The target is an anti-anti-sigma factor from Pseudomonas.

Target sequence: MIAAESQNGVTRMAVQGEMTIYTAAELAAAWRPWLANPQSWELDLTQVPEMDGAGLQLLLLAQRELSAAGVALSLLATSPAVEQVLELCRLNSHFQGQHRA

Starting antibody Fv, with heavy and light chains each numbered sequentially: VH: EVQLVESGAEVKKPGSSVKVSCKASGDNFLIYGISWVRQAPGQGLEWMGGIEPLSGPTNYAQKFQGRVTITADESTSTAYMELSSLRSEDTAVYYCARIGLGFGEDGVFVLVMDVWGQGTTVTVSS VL: QSALTQPASVSGSLGQSVTISCTGSSSDIGGYNYVSWYQQHPGKAPNLMIYDTKRASGVSNRFSGSKSGNTASLTISGLQAEDEADYYCSSFIDGAAAVFGGGTKLTVL

Folding the sequences together gives this model.
């Protein structure tokens, strides 16, 4: 599911398993404590073998929540499956350089 | 802004099939799932099934399993619902609806049908 | 079983408040399966009003949602003539499958 730690104002988080409509609610529940008093997120999605539109919506919603709190969501690394989804939806660079300016 | 436009009304004979289309505009079709919901005259809403277009699975309500097929064509931003072996009881308005995510109270994720097509009337008569 | 139960009808006078209930099993309400509310005027498609306890974009603050146990409630305050419609609760269950309540006809007297 997730492995997360916070250090020096940054939360580094690895997601393990698919990010799909079948897993989105469980993943969101796991993310909730990290959204309640957020720091900037650095996500490792290398262990996400599958992503659908619900998984992508979850990323976009989390980014919106973090942005509202003045912090950013960035992707440290992605699996081939996640990279393909981002490319198909024309979001390749959407999460890179998404730091608050 | 975001619109779902369904195909026109259909009159069908018992035993035939109908295929209703649902074209999305104003959003990224690959991001959102599509549900199909029908409503017989004077009756309530009945969920039939749904699809996640981005390499996603289909789900069908038990009642329609084996008779309904839901597909999506990303190149035209169109979802389809096909219902076979039609009976008079299948006379209804058929809606498509976009499946979105929202934050509910306390940041929990909630699945919603946030945008609806105008409905397609299918009449099954002998 | 997986059905969501609503009253068949409710009524209220102009300016008053009404509450519509939606009761299901713990697998239909609670956990990760939250209730949404839809308004449907005659001959029109349903329109999302409430998800969980939050109003959808553009929905009047006269509409509010609440939940307790296996019951979700839609409250409409300051009833107006245009509130006369059918109201449905819905929940996505078992991952991506959805169910609807039987619907409630609201009559404004």
């Amino acid at each position: 599911m997730i492995a997360a730690e916070s250090q020096n104002g940054v939360t580094r988080m690895a997601v393990q398993g698919e990010m799909t409509i079948y897993t989105a609610a469980e993943l969101a529940a796991a993310w909730r404590p990290w959204l309640a008093n957020p720091q900037s997120w650095e996500l490792d999605l290398t262990q996400v073998p599958e992503m659908d539109g619900a998984g992508l919506q979850l990323l976009l919603l989390a980014q919106r929540e973090l942005s509202a709190a003045g912090v950013a969501l960035s992707l440290l690394a992605t699996s081939p499956a996640v990279e393909q989804v981002l490319e198909l939806c024309r979001l390749n660079s959407h999460f890179q350089g998404q730091h608050r300016a | 802004e975001v619109q779902l436009v369904e195909s026109g009304a259909e009159v069908k004979k018992p035993g035939s099939s109908v295929k209703v289309s649902c074209k999305a505009s104003g959003d990224n079709f690959l991001i959102y799932g599509i549900s199909w919901v029908r409503q017989a005259p004077g009756q309530g809403l009945e969920w039939m099934g749904g699809i996640e277009p981005l390499s996603g699975p289909t789900n069908y309500a038990q009642k329609f399993q084996g008779r309904v097929t839901i597909t999506a064509d990303e190149s035209t931003s169109t979802a389809y619902m096909e219902l076979s072996s039609l009976r008079s009881e299948d006379t209804a308005v058929y809606y498509c609806a976009r499946i979105g995510l929202g934050f509910g109270e306390d940041g929990v994720f909630v699945l919603v049908m946030d945008v609806w097509g105008q409905g397609t009337t299918v009449t099954v008569s002998s | 079983q997986s059905a969501l139960t609503q009253p068949a009808s409710v009524s209220g006078s102009l300016g008053q408040s009404v509450t519509i209930s939606c009761t299901g099993s713990s697998s239909d309400i609670g956990g990760y399966n939250y209730v949404s509310w839809y308004q449907q005027h005659p001959g029109k498609a349903p329109n999302l009003m409430i998800y969980d306890t939050k109003r959808a974009s553009g929905v009047s603050n006269r509409f509010s949602g609440s939940k307790s146990g296996n019951t979700a409630s839609l409250t409409i305050s300051g009833l107006q003539a245009e509130d006369e419609a059918d109201y449905y609760c819905s929940s996505f269950i078992d991952g991506a499958a959805a169910v609807f309540g039987g619907g409630t006809k609201l009559t404004v007297l």

Every structure and outcome here comes from computation, and none from measurement.

## Heavy Leu54Asn

Heavy Leu54Asn is predicted to weaken binding sharply, so the starting design remains the incumbent, the best design so far. The leucine, in CDR-H2, rests against target Asp52 and Val85. Asparagine is similar in size but polar, and probably makes a poor partner for the valine. The candidate cannot be placed reliably on the target, however, so its new contacts are unknown.

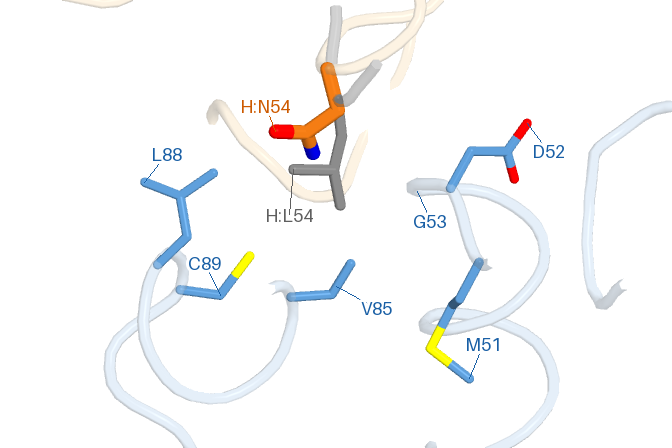
Heavy Leu54Asn near target Asp52, Val85 and Leu88, with the old side chain in gray, the new one in orange and target residues in blue. Each close-up shows one of several predicted models, with close polar atoms joined by dashes; the text follows the consensus of the predictions, so the two can differ.

## Heavy Phe109Leu

With heavy Phe109Leu, predicted binding becomes much stronger, and this candidate is the new incumbent. The CDR-H3 phenylalanine touches target Ala28, Leu58 and Leu61, whereas leucine settles along Ala24, Ala25 and Ala28. Heavy Phe103 also picks up target Leu58. A helix face made of alanines may suit a compact aliphatic side chain better than a rigid ring.

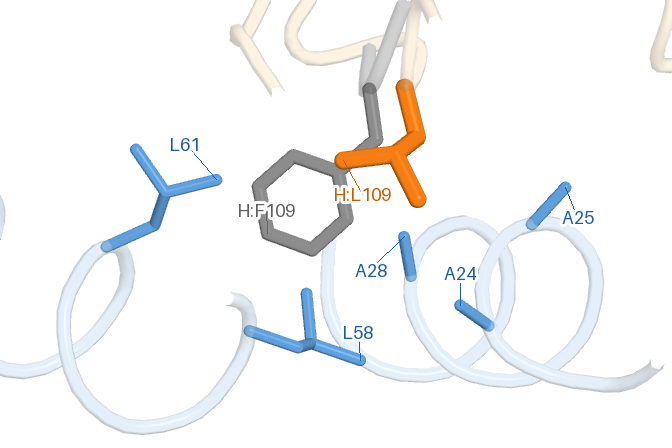
Heavy Phe109Leu among target Ala24, Ala25, Ala28, Leu58 and Leu61.

## Heavy Gly33Ala

Heavy Gly33Ala is predicted to strengthen binding and is carried forward. Neither residue at this CDR-H1 position keeps a steady contact with the target, but heavy Glu52 gains a hydrogen bond to the backbone of target Gly53. The benefit therefore looks indirect. Alanine allows fewer backbone conformations than glycine, and its methyl group may help position the neighboring loop.

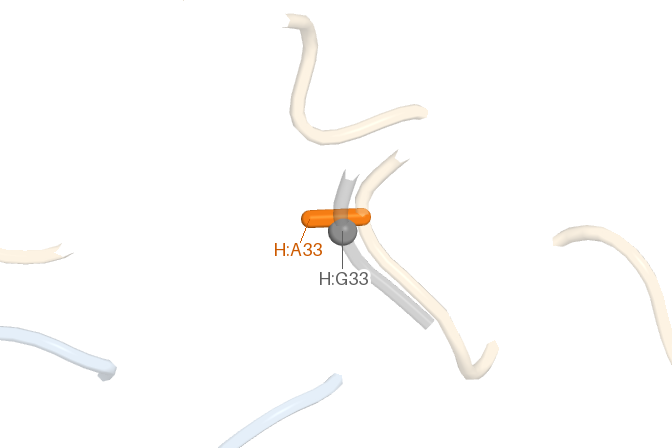
Heavy Gly33Ala, with no target residue near enough to be drawn.

## Heavy Phe103Leu

The substitution heavy Phe103Leu weakens predicted binding and is dropped. In the incumbent, this CDR-H3 ring spans target Leu35, Leu58, Leu61 and Glu65. Leucine keeps only Glu65, while heavy Leu30 and Ile31 both lose touch with target Cys89. The hydrophobic patch formed by the target leucines seems to need the reach and breadth of the ring.

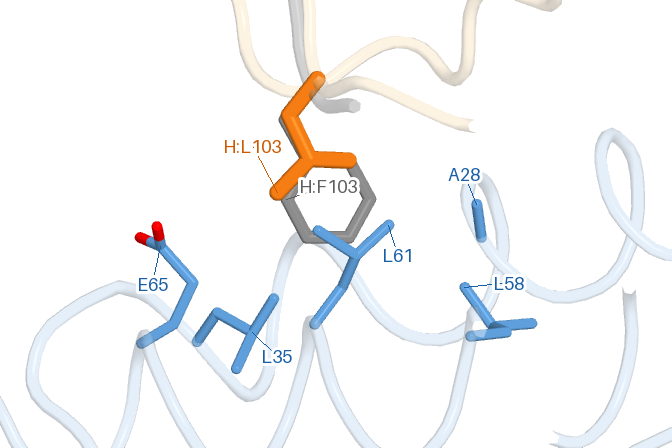
Heavy Phe103Leu beside target Leu35, Leu58, Leu61 and Glu65.

## Heavy Ile31Asn + heavy Asp106Gln

Together, heavy Ile31Asn + heavy Asp106Gln are predicted to weaken binding, and the incumbent stays. Heavy Ile31, in CDR-H1, nestles against target Leu56, Gln57 and Cys89. Asparagine gives up that packing and retains only the backbone hydrogen bond to Gln57. In CDR-H3, heavy position 106 bonds to target Arg32 through its backbone with either side chain. Lost isoleucine packing is the likelier cause, although the pair does not isolate it.

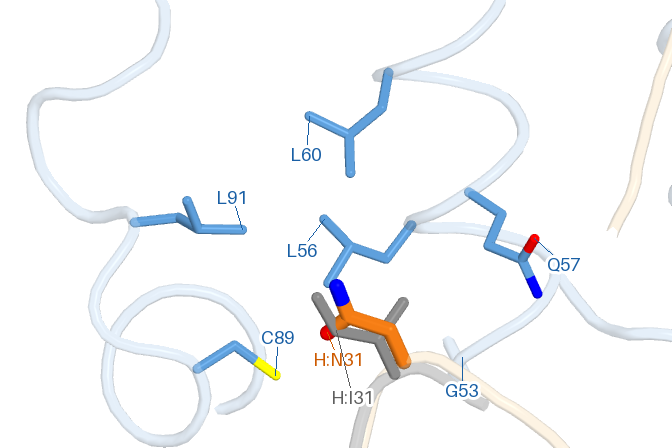
Heavy Ile31Asn with target Leu56, Gln57 and Cys89 nearby.

## Heavy Asn28Tyr

Predicted binding is about the same with heavy Asn28Tyr, which is not kept. The CDR-H1 asparagine touches target Cys89 and hydrogen-bonds to its backbone. Tyrosine finds no lasting partner, and heavy Leu30 loses its own contact with Cys89. Since these losses cost so little, this part of the interface probably bears little of the load.

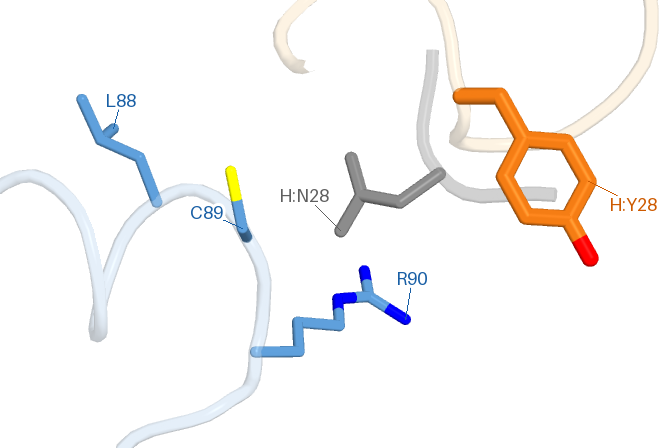
Heavy Asn28Tyr next to target Leu88, Cys89 and Arg90.

## Heavy Pro57Arg + light Ala96Leu

The candidate heavy Pro57Arg + light Ala96Leu is predicted to strengthen binding and becomes the incumbent. In the previous incumbent, neither position has a stable target contact. Now the CDR-H2 arginine forms salt bridges with target Glu18 and Glu50, and the CDR-L3 leucine leans on target Ile21. Heavy Ile99 also reaches Ile21, while heavy Leu30 loses target Cys89.

Both substitutions make chemical sense, pairing a positive charge with acidic loop residues and a hydrophobic side chain with an isoleucine. Because they arrive together, neither can take the credit alone.

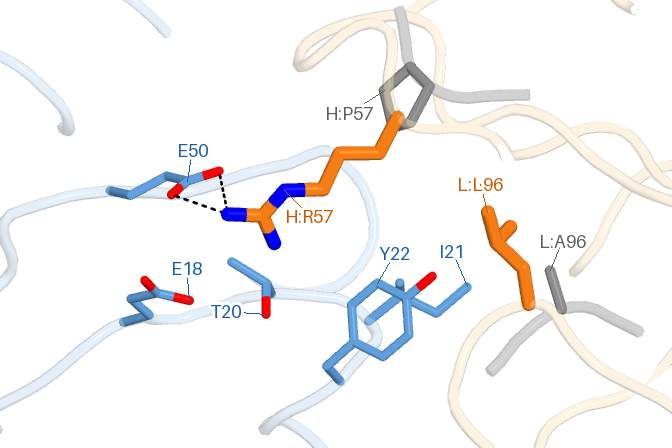
Heavy Pro57Arg + light Ala96Leu near target Glu18, Ile21, Tyr22 and Glu50.

## Heavy Asp106Gly

Heavy Asp106Gly leaves predicted binding essentially unchanged, so aspartate stays. The hydrogen bond to target Arg32 survives, and light Tyr32 gains a contact with target Glu26. An aspartate near an arginine might look essential, but this bond comes from the antibody's backbone, which plausibly explains why the side chain can go.

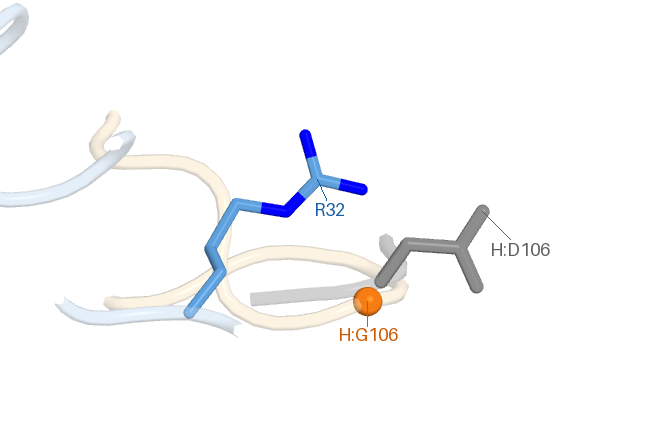
Heavy Asp106Gly beside target Arg32.

## Heavy Leu109Arg

Binding is predicted to weaken with heavy Leu109Arg, and the incumbent keeps its leucine. Arginine still lies along target Ala24 and Ala25 but misses Ala28. Elsewhere, heavy Leu101 gains target Leu61 and heavy Ile99 loses target Ile21. Arginine's hydrocarbon stem can partly imitate leucine, but the alanine side chains offer nothing to its charged tip, which may account for the poorer result.

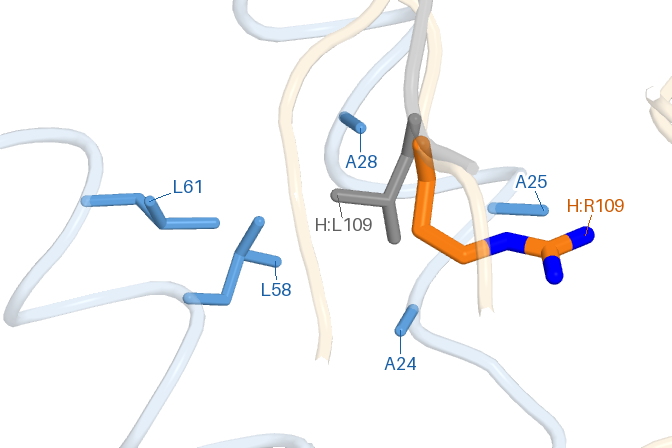
Heavy Leu109Arg near target Ala24, Ala25 and Ala28.

## Heavy Leu109His + light Tyr32Asn

Combining heavy Leu109His + light Tyr32Asn is predicted to weaken binding greatly, and neither is retained. Histidine touches target Ala24, Ala25 and Ala28, just as leucine does. In CDR-L1, asparagine loses the tyrosine's contact with Ala25, and heavy Ile99 again comes off target Ile21. A polar ring may suit the alanines poorly even while touching them, but each substitution's share of the loss is uncertain.

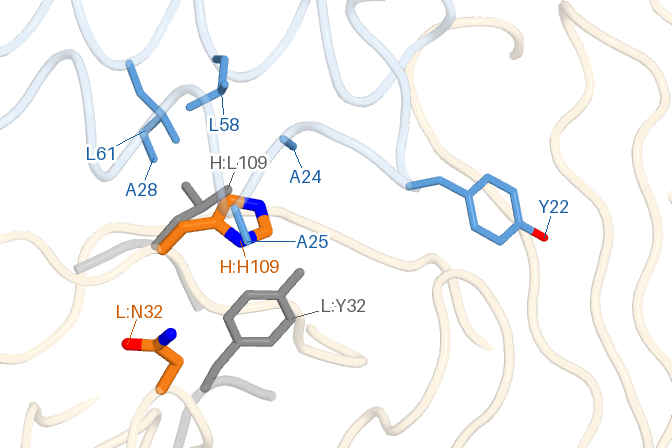
Heavy Leu109His + light Tyr32Asn around target Tyr22, Ala24, Ala25 and Ala28.

## Light Tyr32Arg

On its own, light Tyr32Arg makes no clear difference to predicted binding, and the incumbent stands. Tyrosine rests on target Ala25, while arginine makes no persistent contact. The tyrosine's packing thus appears dispensable. That points toward heavy Leu109His as the main problem in the previous candidate, though arginine and asparagine need not behave alike at light position 32.

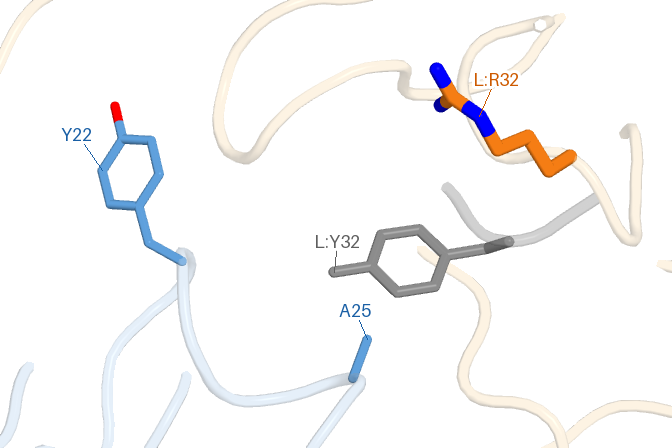
Light Tyr32Arg next to target Tyr22 and Ala25.

## Heavy Arg57Thr + light Asp94Arg

Heavy Arg57Thr + light Asp94Arg comes out level with the incumbent in predicted binding and is not adopted. Threonine loses the salt bridges to target Glu18 and Glu50 and only grazes target Tyr22. In CDR-L3, the new arginine lies against Tyr22, which aspartate merely brushes, and light Tyr32 adds target Glu26 and Ala29. Either the new packing offsets the lost salt bridges, or those bridges contribute less than their chemistry suggests.

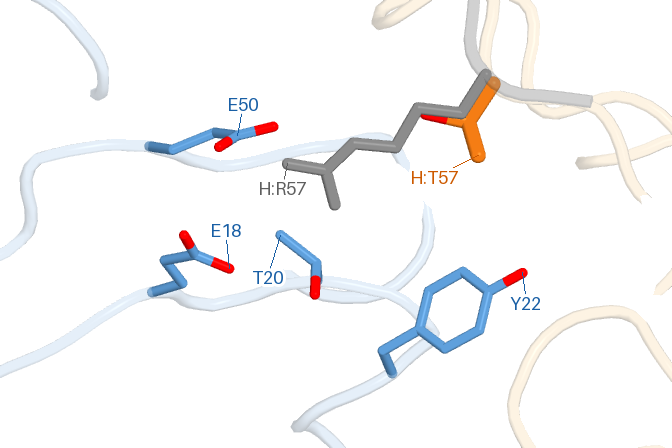
Heavy Arg57Thr among target Glu18, Thr20, Tyr22 and Glu50.

## Heavy Glu52His

A large drop in predicted binding follows heavy Glu52His, so the glutamate stays. This CDR-H2 residue sits against target Asp52, a pairing of like charges that looks unfavorable, but it also hydrogen-bonds to the backbone of target Gly53. Histidine loses those contacts and meets target Ile21 instead, while heavy Ile99 and light Leu96 both lose Ile21. The hydrogen bond and the surrounding packing apparently outweigh any relief from charge repulsion.

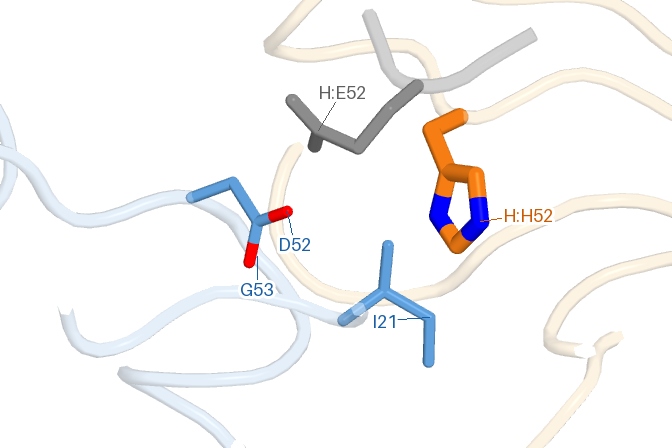
Heavy Glu52His with target Ile21, Asp52 and Gly53.

## Heavy Leu101Ser + light Asp94Ser

With heavy Leu101Ser + light Asp94Ser, predicted binding holds about steady, and the incumbent is unchanged. The CDR-H3 leucine fits against target Ala54 and Gln57. Serine gives up that packing but keeps the backbone hydrogen bond to Gln57 and also bonds to it through its side chain. Heavy Leu109 loses target Ala28, and light position 94 skims target Tyr22 as before. The new polar contact may compensate for the lost packing, since a glutamine amide is a natural partner for a hydroxyl group.

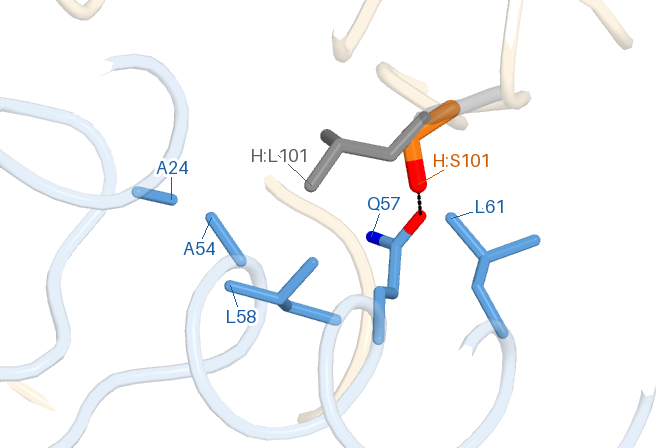
Heavy Leu101Ser near target Ala54, Gln57, Leu58 and Leu61.

## Light Asp94Gly

Light Asp94Gly is predicted to have little effect on binding and is set aside. Aspartate makes only glancing contact with target Tyr22, and glycine has no steady contact, while light Tyr32 picks up target Glu26. Candidates with arginine, serine and glycine at light position 94 all fare about the same, suggesting a tolerant spot at the rim of the interface.

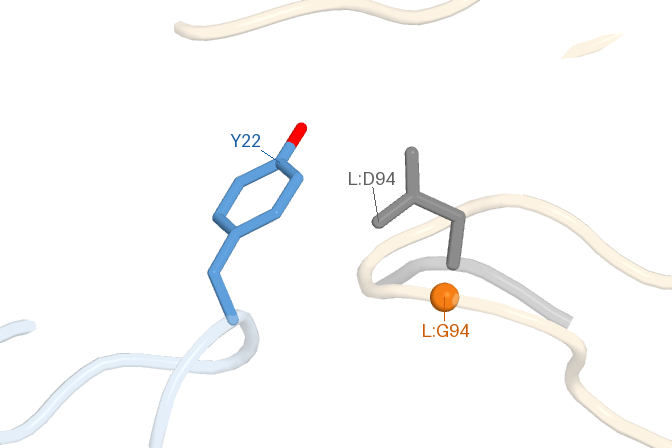
Light Asp94Gly beside target Tyr22.

## Heavy Gly100Arg

Heavy Gly100Arg neither clearly strengthens nor weakens predicted binding, so glycine is retained. Both residues at this CDR-H3 position only brush target Gln57, although heavy Ile99 loses target Ile21 in the candidate. The much larger side chain seems to be accommodated without finding a useful partner.

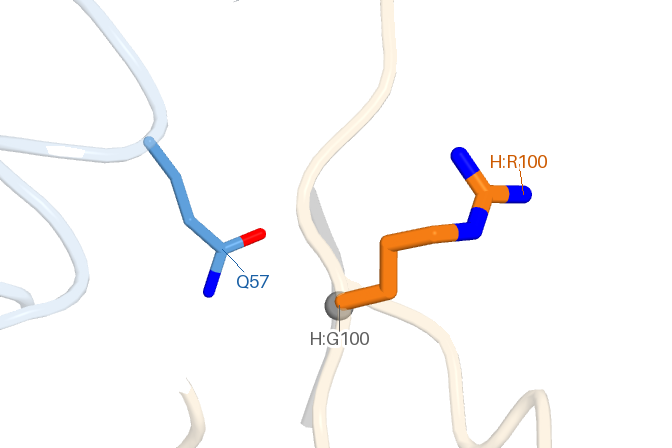
Heavy Gly100Arg next to target Gln57.

## The resulting design

The best design in the series carries heavy Gly33Ala + heavy Pro57Arg + heavy Phe109Leu + light Ala96Leu. It is predicted to bind much more strongly than the starting antibody, and its interface is modelled with confidence.

Final sequence: VH: EVQLVESGAEVKKPGSSVKVSCKASGDNFLIYAISWVRQAPGQGLEWMGGIEPLSGRTNYAQKFQGRVTITADESTSTAYMELSSLRSEDTAVYYCARIGLGFGEDGVLVLVMDVWGQGTTVTVSS VL: QSALTQPASVSGSLGQSVTISCTGSSSDIGGYNYVSWYQQHPGKAPNLMIYDTKRASGVSNRFSGSKSGNTASLTISGLQAEDEADYYCSSFIDGLAAVFGGGTKLTVL

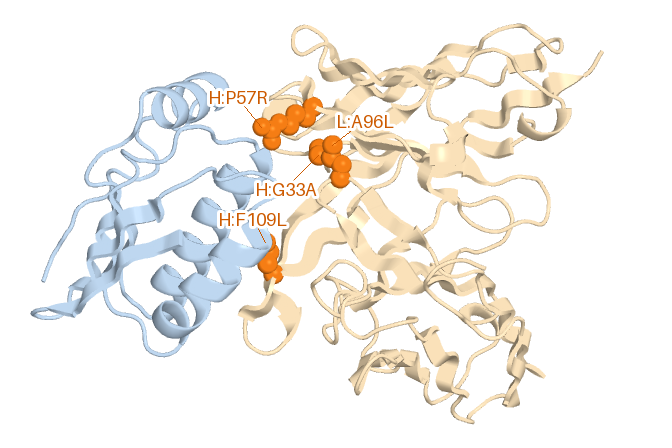
The whole final complex, with the target in pale blue, the antibody in pale orange and the side chains that differ from the start as orange spheres.

## What this target wants

The predictions favor hydrophobic side chains sized to each patch of the target. Heavy position 103 does better with phenylalanine across target Leu35, Leu58 and Leu61, while heavy position 109 does best with leucine along target Ala24, Ala25 and Ala28. Heavy Leu54 beside target Val85 is also favored. Paired substitutions give less direct support to heavy Ile31 against target Leu56 and Gln57, and to light Leu96, which joins heavy Ile99 and Leu111 around target Ile21.

Among polar features, the predictions favor heavy Glu52 bonded to the backbone of target Gly53, with alanine at heavy position 33 as a likely indirect support. The antibody's backbone supplies hydrogen bonds to target Gln57 and Arg32. Heavy Arg57 complements target Glu18 and Glu50 but may be replaceable. Heavy positions 28, 100 and 106 and light position 94 appear tolerant, as do light 32 to arginine and, in a paired candidate, heavy 101 to serine.

The substitutions to avoid, by these predictions, are asparagine at heavy 54 and probably heavy 31, leucine at heavy 103, and phenylalanine, arginine or probably histidine at heavy 109. They also disfavor trading heavy Glu52 for histidine, however awkward the glutamate looks beside target Asp52.